A protein surface that mixes greasy strand residues with charged loops asks a binder to do two things at once. It must bury hydrophobic side chains against the strands, and it must also satisfy the polar groups and charges around them, because a polar group that is buried without a partner costs binding. The target here is the Thoeris protein ThsB, in its TIR-like domain, part of a bacterial defence system against phages. The binder is a minibinder of 66 residues. Structures and outcomes alike are computed, and the verdicts below come from predictions about the interface, not from affinities measured at the bench.

The target sequence is: MAKRRIFISFDHDDTAQANGFMGLRNIIDNFDFYNHKLDHRINSTDIEYVKRVIREEYIKSASVTVVLIGNKTAQSPWVKWEIEESLRQGKGLLGIRLKGAWGAVPSGIAPDAVGDWQPDKFASWIEWAHKRSMKLRSLS

The starting binder sequence is: SDEESLAIAEEQAEKLKKYGLTDLEKDLREAAKEFKETLPQGDKKASERFFLILKIAMNVVFIYDN

Predicted starting complex, target first:
């Protein structure tokens, strides 16, 4: 039912587990209308340009940022920055603890917006996070 | 590990090519090559660029796979 585009944030140390999360099926929206916007060169060695692409294209076009929480995620400068940008843009924010992870929840994610590894619930949690962000924006 | 991340990058690059996203594929392969050439010590700038572009590529491939 939900047709939400998401941005998936994770620490570099969790790349393999993030790849596993992304192998799951039927947890997110189809992204038919955004495909043509995603293929362009990030032809820069300038890290600030890559950050601008993430902010202006990937976070901006998403409804929800999903943070995969591993052992070092709370200390990741990139995850912290991605959370901050998602909040600044009024996006839904959902934390999912990676299987077997023991690390702290990164600051910026509300405690009631964090769930354990339960693939059958991820789609409903993503929809909840989106709807919460819409309610918060309507109250401000 | 760095080796595991480079293998994932190769998988993502092949899928980007399959989906016709050749601009992003080229960026990922170039970033991966530059990072790999700095190993085993690893250059901080090359590493940061590689992992950020890999994250972007993984997110894009995820969309097309669904």

On the target, the strand residues I6, F7 and I8 form a hydrophobic strip, with M22 on a neighbouring helix. Around them lie R5, R25, R41 and E82, which carry charge, and W78, which offers a broad aromatic face. The starting binder meets this site with three helices. Its helix 3 supplies most of the contacts, including L52, K55, I56, M58, N59 and F62. Helix 2 approaches the loop around the target's R41 with D27 and E30, and helix 1 lies against the target helix that holds A16 and N19. Each trial makes one replacement in the best design so far.

Trial 1 is D65E, in the loop that ends the binder. It is predicted to leave binding about unchanged. D65 has no steady contact with the target, and E65 reaches only the edge of the target's R25. The replacement keeps the negative charge and adds a little length, which probably matters little at so loose a contact. The starting design remains the best design so far.

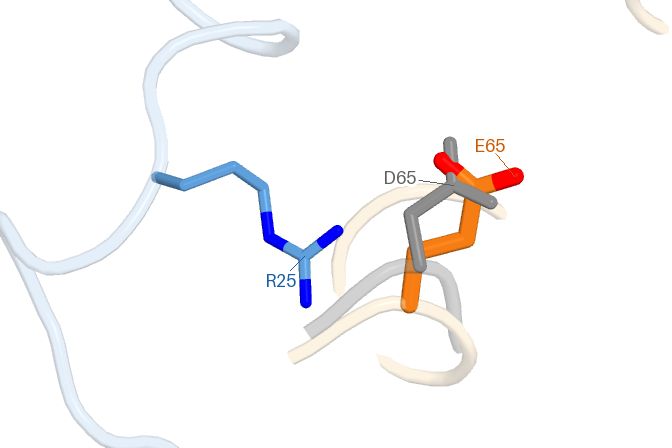
Close-up of D65E beside the target's R25, with the old side chain in gray, the new one in orange and the target in blue. Throughout, dashed lines are the polar contacts of just the one model drawn; the text follows the consensus of the predictions, so the two can differ.

Trial 2 is E11M, on helix 1. Predicted binding again stays about level. Both E11 and M11 have only slight contact with the target's N19, so exchanging a charged side chain for a hydrophobic one changes little there. Elsewhere, the binder's I63 comes to rest against the target's L38. The starting design is kept.

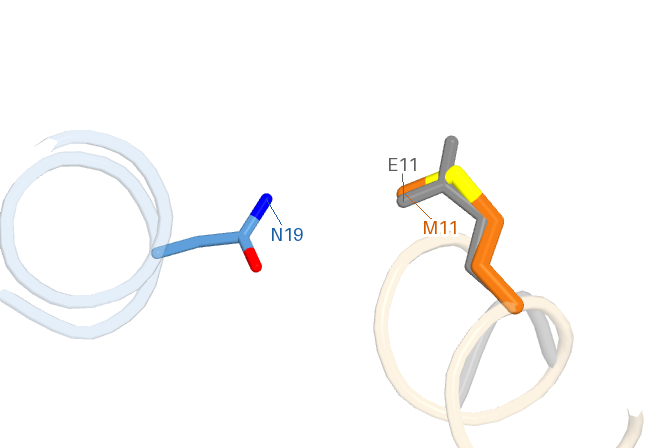
Close-up of E11M near the target's N19.

Trial 3 is K55Y, in the middle of helix 3. It is predicted to diminish binding severely. K55 forms a salt bridge with the target's E82, its side chain hydrogen-bonds to the backbone of F10, and it also lies against both residues. Y55 touches more of the target, meeting F7, S9, F10, W78 and E82, and it hydrogen-bonds to E82. Yet the salt bridge and the bond to the F10 backbone are gone. Away from the site, Q12 loses its hydrogen bond to N19, while D23 and L52 lose contacts with H40 and I47. The likely reason is that tyrosine, which is neutral, cannot replace lysine's positive charge opposite E82. The starting design stays in place.

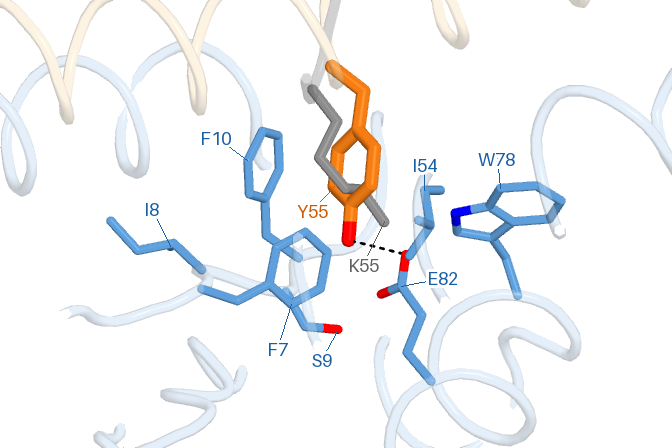
Close-up of K55Y among the target's F7, F10, W78 and E82.

Trial 4 is K55A, at the same position. This replacement is also predicted to diminish binding, though less severely than K55Y. A55 keeps only a contact with the target's F10, and both the salt bridge to E82 and the hydrogen bond to the F10 backbone disappear. Alanine is small and uncharged, so the loss fits the idea that lysine's charge is useful here. That tyrosine fares worse than alanine suggests that its bulk may add a cost of its own. The starting design is still the one to improve on.

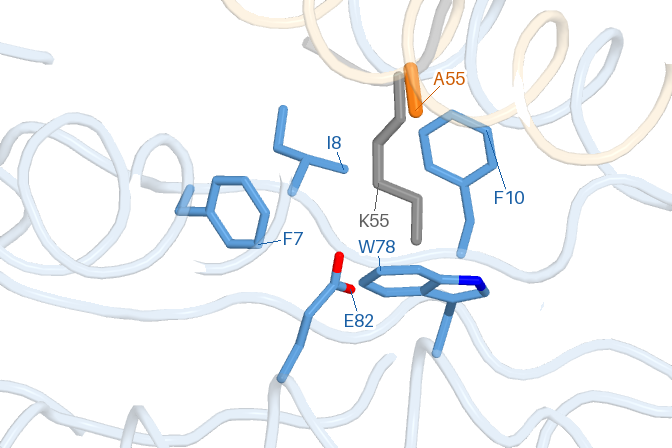
Close-up of K55A facing the target's F10 and E82.

Trial 5 is N59H, one helical turn further along helix 3. Binding is predicted to weaken plainly. N59 lies against the target's F7 and I8, and its side chain hydrogen-bonds to the backbone of I8. H59 keeps all of this and also reaches M22, F33 and Y58. Meanwhile the neighbouring F62 loses its contacts with I6 and I8, and Q12 loses its hydrogen bond to N19. A plausible reading is that the larger ring crowds the site and costs F62 its place on the strand. The design is not carried forward.

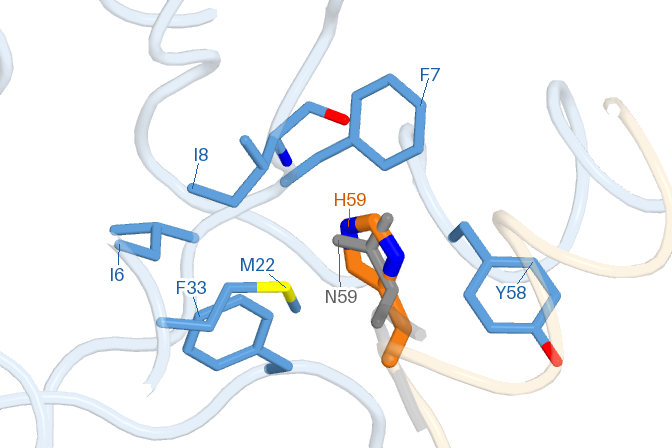
Close-up of N59H against the target's F7, I8, M22, F33 and Y58.

Trial 6 is F62L, near the end of helix 3. The replacement is predicted to diminish binding. F62 lies across the target's I6, I8, M22, I27 and I28, whereas L62 touches only M22. R49 gains a hydrogen bond to S44, but Q12, L52 and N59 each lose a contact. Leucine is hydrophobic too, so the loss probably reflects its smaller size, which leaves much of the greasy surface uncovered. The starting design stands.

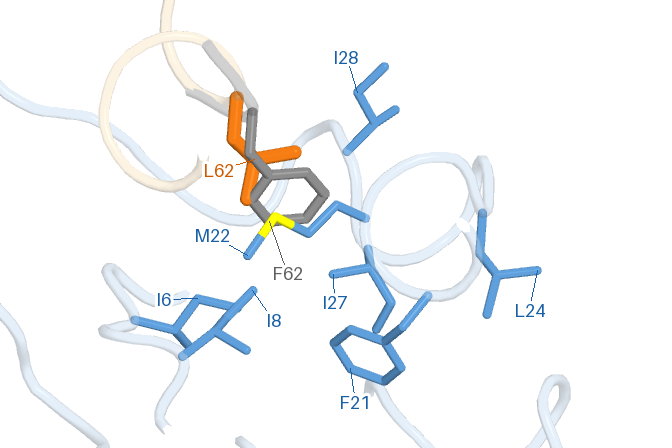
Close-up of F62L over the target's I6, I8, M22, I27 and I28.

Trial 7 is E48I, at the start of helix 3's contact surface. It is predicted to diminish binding drastically. E48 lies against the target's W78. With I48, the prediction does not settle on a reliable placement of the binder, so there are no new contacts to read and the cause stays open. The starting design is retained.

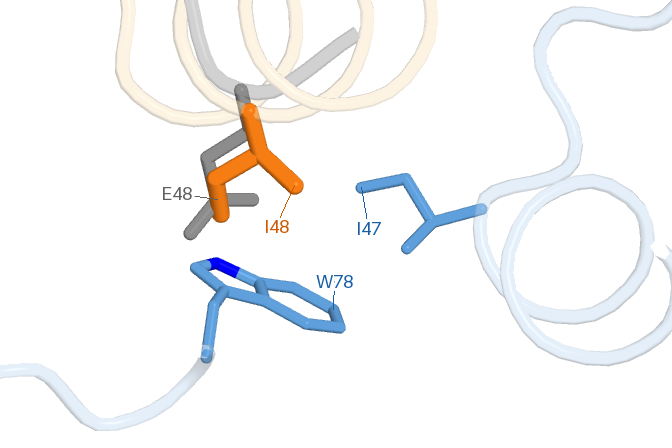
Close-up of E48I near the target's I47 and W78.

Trial 8 is N59Q, which returns to position 59 with a side chain that has the same amide group on a longer stem. Predicted binding falls sharply. Q59 still hydrogen-bonds to the backbone of the target's I8 and still touches F7 and I8, and it adds M22 and F33. Elsewhere, K55 loses its packing against E82, V60 its contact with L38, and I63 its contact with F31. As with histidine, extra contacts at position 59 do not help, and the added length probably disturbs a close fit. The starting design remains.

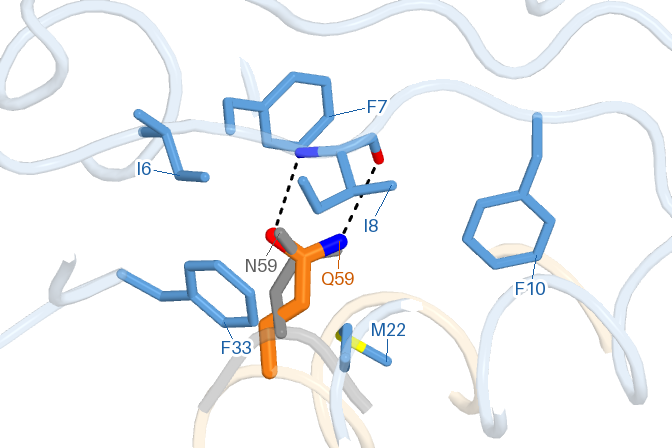
Close-up of N59Q against the target's F7, I8, M22 and F33.

Trial 9 is E48A, a second replacement at position 48. Its predicted binding is about the same as before. A48 gives up the contact with W78 and only grazes the target's I47, and I63 no longer meets F31. Glutamate's charge therefore seems to be dispensable here, which means that losing the charge alone is unlikely to explain the result with isoleucine. The starting design is kept.

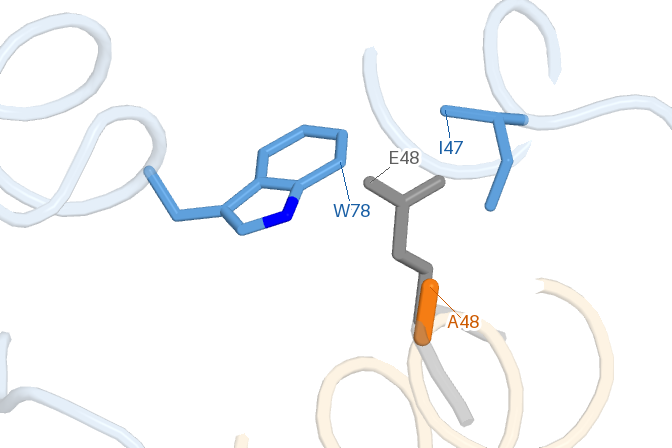
Close-up of E48A near the target's I47 and W78.

Trial 10 is I63N, at the end of helix 3. This replacement is predicted to boost binding. I63 lies against the target's R5 and F31. N63 gives up both contacts, but its side chain hydrogen-bonds to the backbone of I6 and it lies against Y34. The gain probably comes from giving a polar strand edge a polar partner, which isoleucine cannot be. The design with I63N becomes the best design so far.

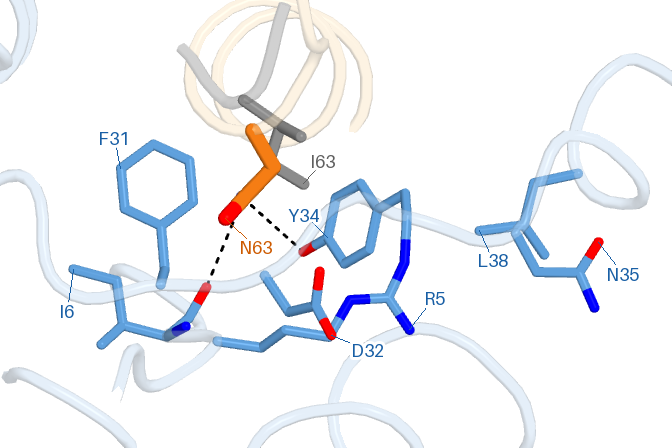
Close-up of I63N beside the target's R5, I6, F31 and Y34.

Trial 11 is Y64H, in the loop just after helix 3, made on top of I63N. It is predicted to boost binding further. The one listed contact is the same before and after: a hydrogen bond from the binder's own backbone at position 64 to the target's R25. Since the side chain takes no part in that bond, the contacts do not explain the gain. The design with both I63N and Y64H is now the best design so far.

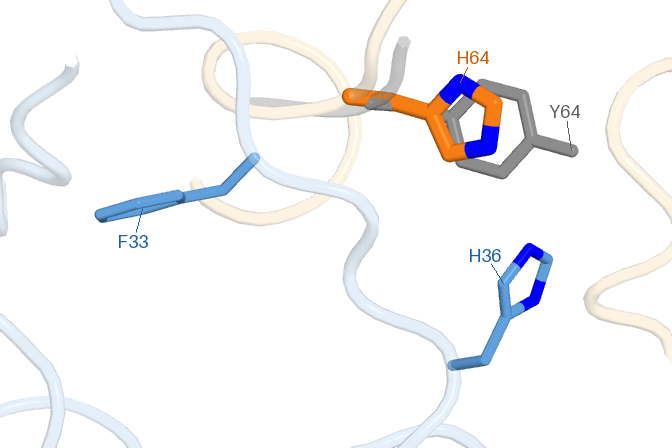
Close-up of Y64H near the target's F33 and H36.

Trial 12 is D27E, on helix 2. It is predicted to diminish binding severely. D27 forms a salt bridge with the target's R41, its side chain hydrogen-bonds to the backbone of I42, and it lies against both residues. E27 keeps the packing and the I42 bond and adds hydrogen bonds to N43 and S44, but it loses the salt bridge. R49 also loses its hydrogen bond to the backbone of S44. Both side chains are negative, so length is the likely difference: the longer one reaches past R41 and may compete with R49. The design with I63N and Y64H is kept.

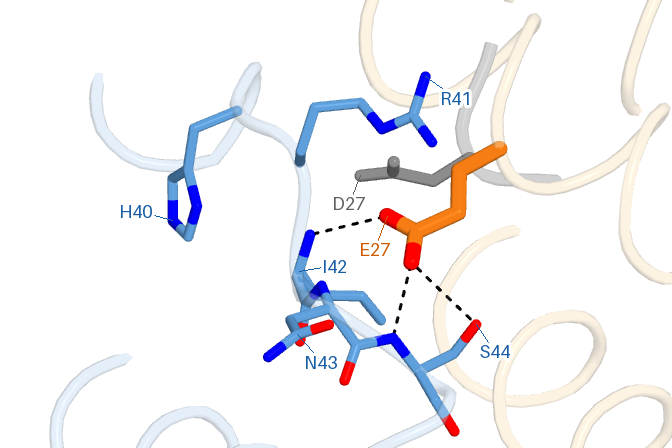
Close-up of D27E around the target's R41, I42, N43 and S44.

Trial 13 is K26D, the neighbouring position on helix 2. Predicted binding is about level. K26 and D26 both lie against the target's R41. Reversing the charge might be expected to help beside an arginine, but no salt bridge appears, which is in keeping with the flat result. The best design so far does not change.

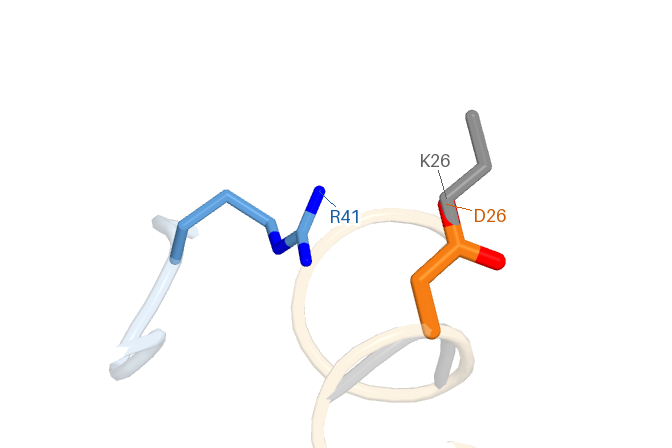
Close-up of K26D beside the target's R41.

Trial 14 is N66R, at the binder's last residue. The replacement is predicted to weaken binding. N66 hydrogen-bonds to the target's R25, while R66 lies against R25 without that bond. H64 gains contact with N35, including a hydrogen bond, but this does not make up the difference. Two positive charges now sit close together, and their repulsion is a likely cause. N66 stays.

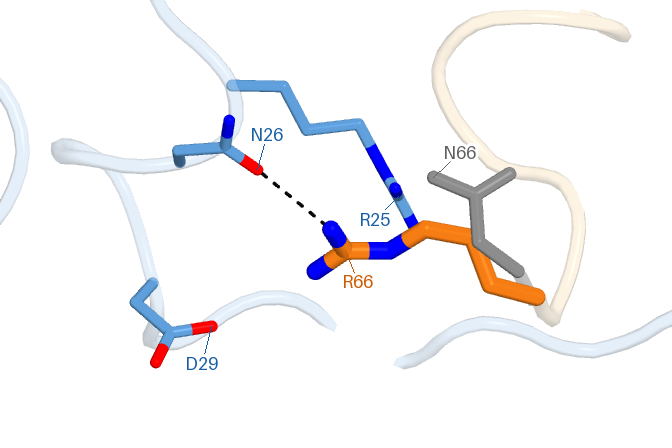
Close-up of N66R beside the target's R25.

Trial 15 is N63E, a further replacement at position 63. It is predicted to diminish binding. E63 forms a salt bridge with the target's R5 but loses N63's hydrogen bond to the backbone of I6. The backbone hydrogen bonds from F62 and H64 to R25 disappear as well, as does F62's packing against R25. One new salt bridge seems not to repay the contacts lost around it. N63 is retained.

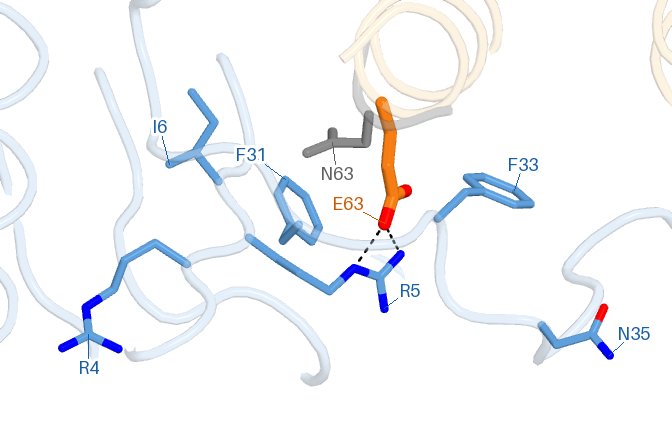
Close-up of N63E near the target's R5 and I6.

Trial 16 is N59D, a third replacement at position 59. Binding is predicted to drop steeply. D59 is close to asparagine in size, yet it only grazes the target's F7, I8, M22 and Y58, and the hydrogen bond to the backbone of I8 is gone. On helix 2, D23 and L24 also lose their contacts with D39. Aspartate brings a negative charge to a mostly hydrophobic spot and has no amide, which probably accounts for much of the loss. N59 stays.

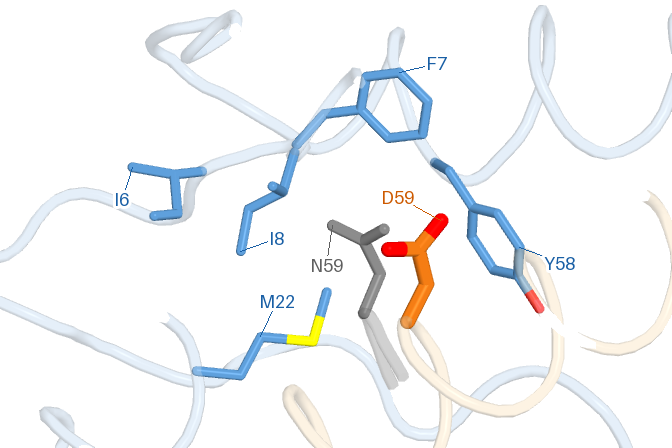
Close-up of N59D against the target's I6, F7, I8, M22 and Y58.

Trial 17 is I53R, on helix 3. It is predicted to diminish binding severely. I53 has no steady contact with the target. R53 lies against I42 and hydrogen-bonds to the backbone of I42 and S44, but R49 loses its own bond to the S44 backbone, and F62 loses its contacts with R25. The new arginine may simply be taking over R49's partner, though that alone hardly explains so large a drop. The replacement is not carried forward.

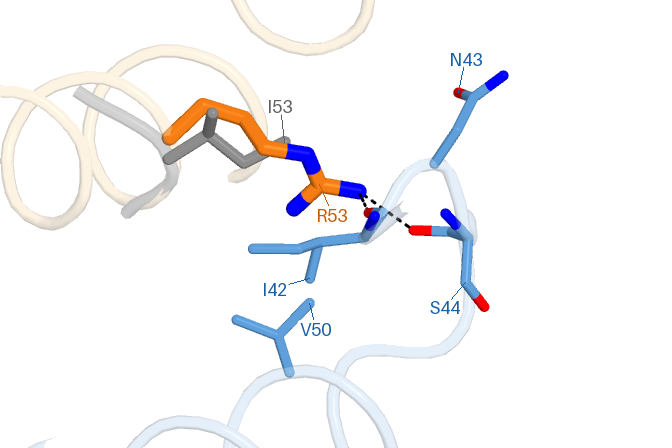
Close-up of I53R near the target's I42, N43 and S44.

The overall best is therefore the starting design with two replacements, I63N and Y64H, and it is predicted to bind better than the start.

The final binder sequence is: SDEESLAIAEEQAEKLKKYGLTDLEKDLREAAKEFKETLPQGDKKASERFFLILKIAMNVVFNHDN

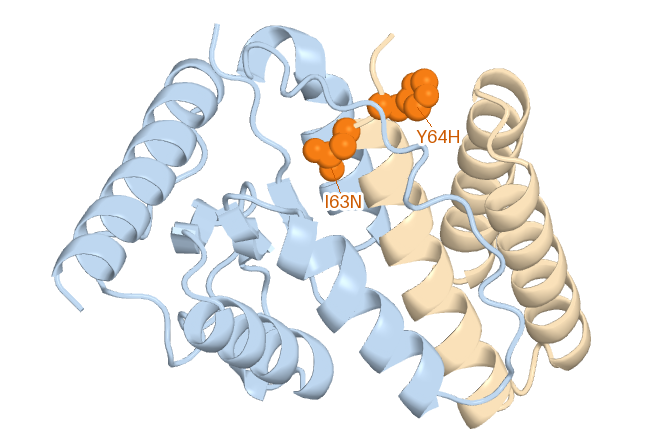
The whole final complex, with the target in pale blue, the binder in pale orange and the side chains that differ from the start as orange spheres.

Taken together, the predictions favor a binder whose third helix carries the interface. Position 59 is the most exacting: it favors asparagine, compact and uncharged, bonded to the backbone of the target's I8. Longer or bulkier side chains lose even when they keep that bond, and aspartate loses it. Position 55 favors a lysine to pair with E82. Position 62 favors a large aromatic side chain over the strand residues and M22, although only leucine is tried against it. Position 63 favors a neutral polar residue that can bond to the backbone of I6, since asparagine is predicted to do better than both isoleucine and glutamate.

On helix 2, position 27 favors aspartate, short enough to keep its salt bridge with R41. Near R25, the predictions favor avoiding added positive charge, as N66R suggests. At position 48, alanine is tolerated and isoleucine is not, for reasons the contacts leave open. Position 53 does not tolerate arginine, even with new hydrogen bonds. Positions 11, 26 and 65 appear forgiving in the single replacement tried at each. Histidine at position 64 is favored over tyrosine, but without a visible cause it is a weak basis for a rule. The broader lesson is that this target rewards well-matched partners more than a greater number of contacts.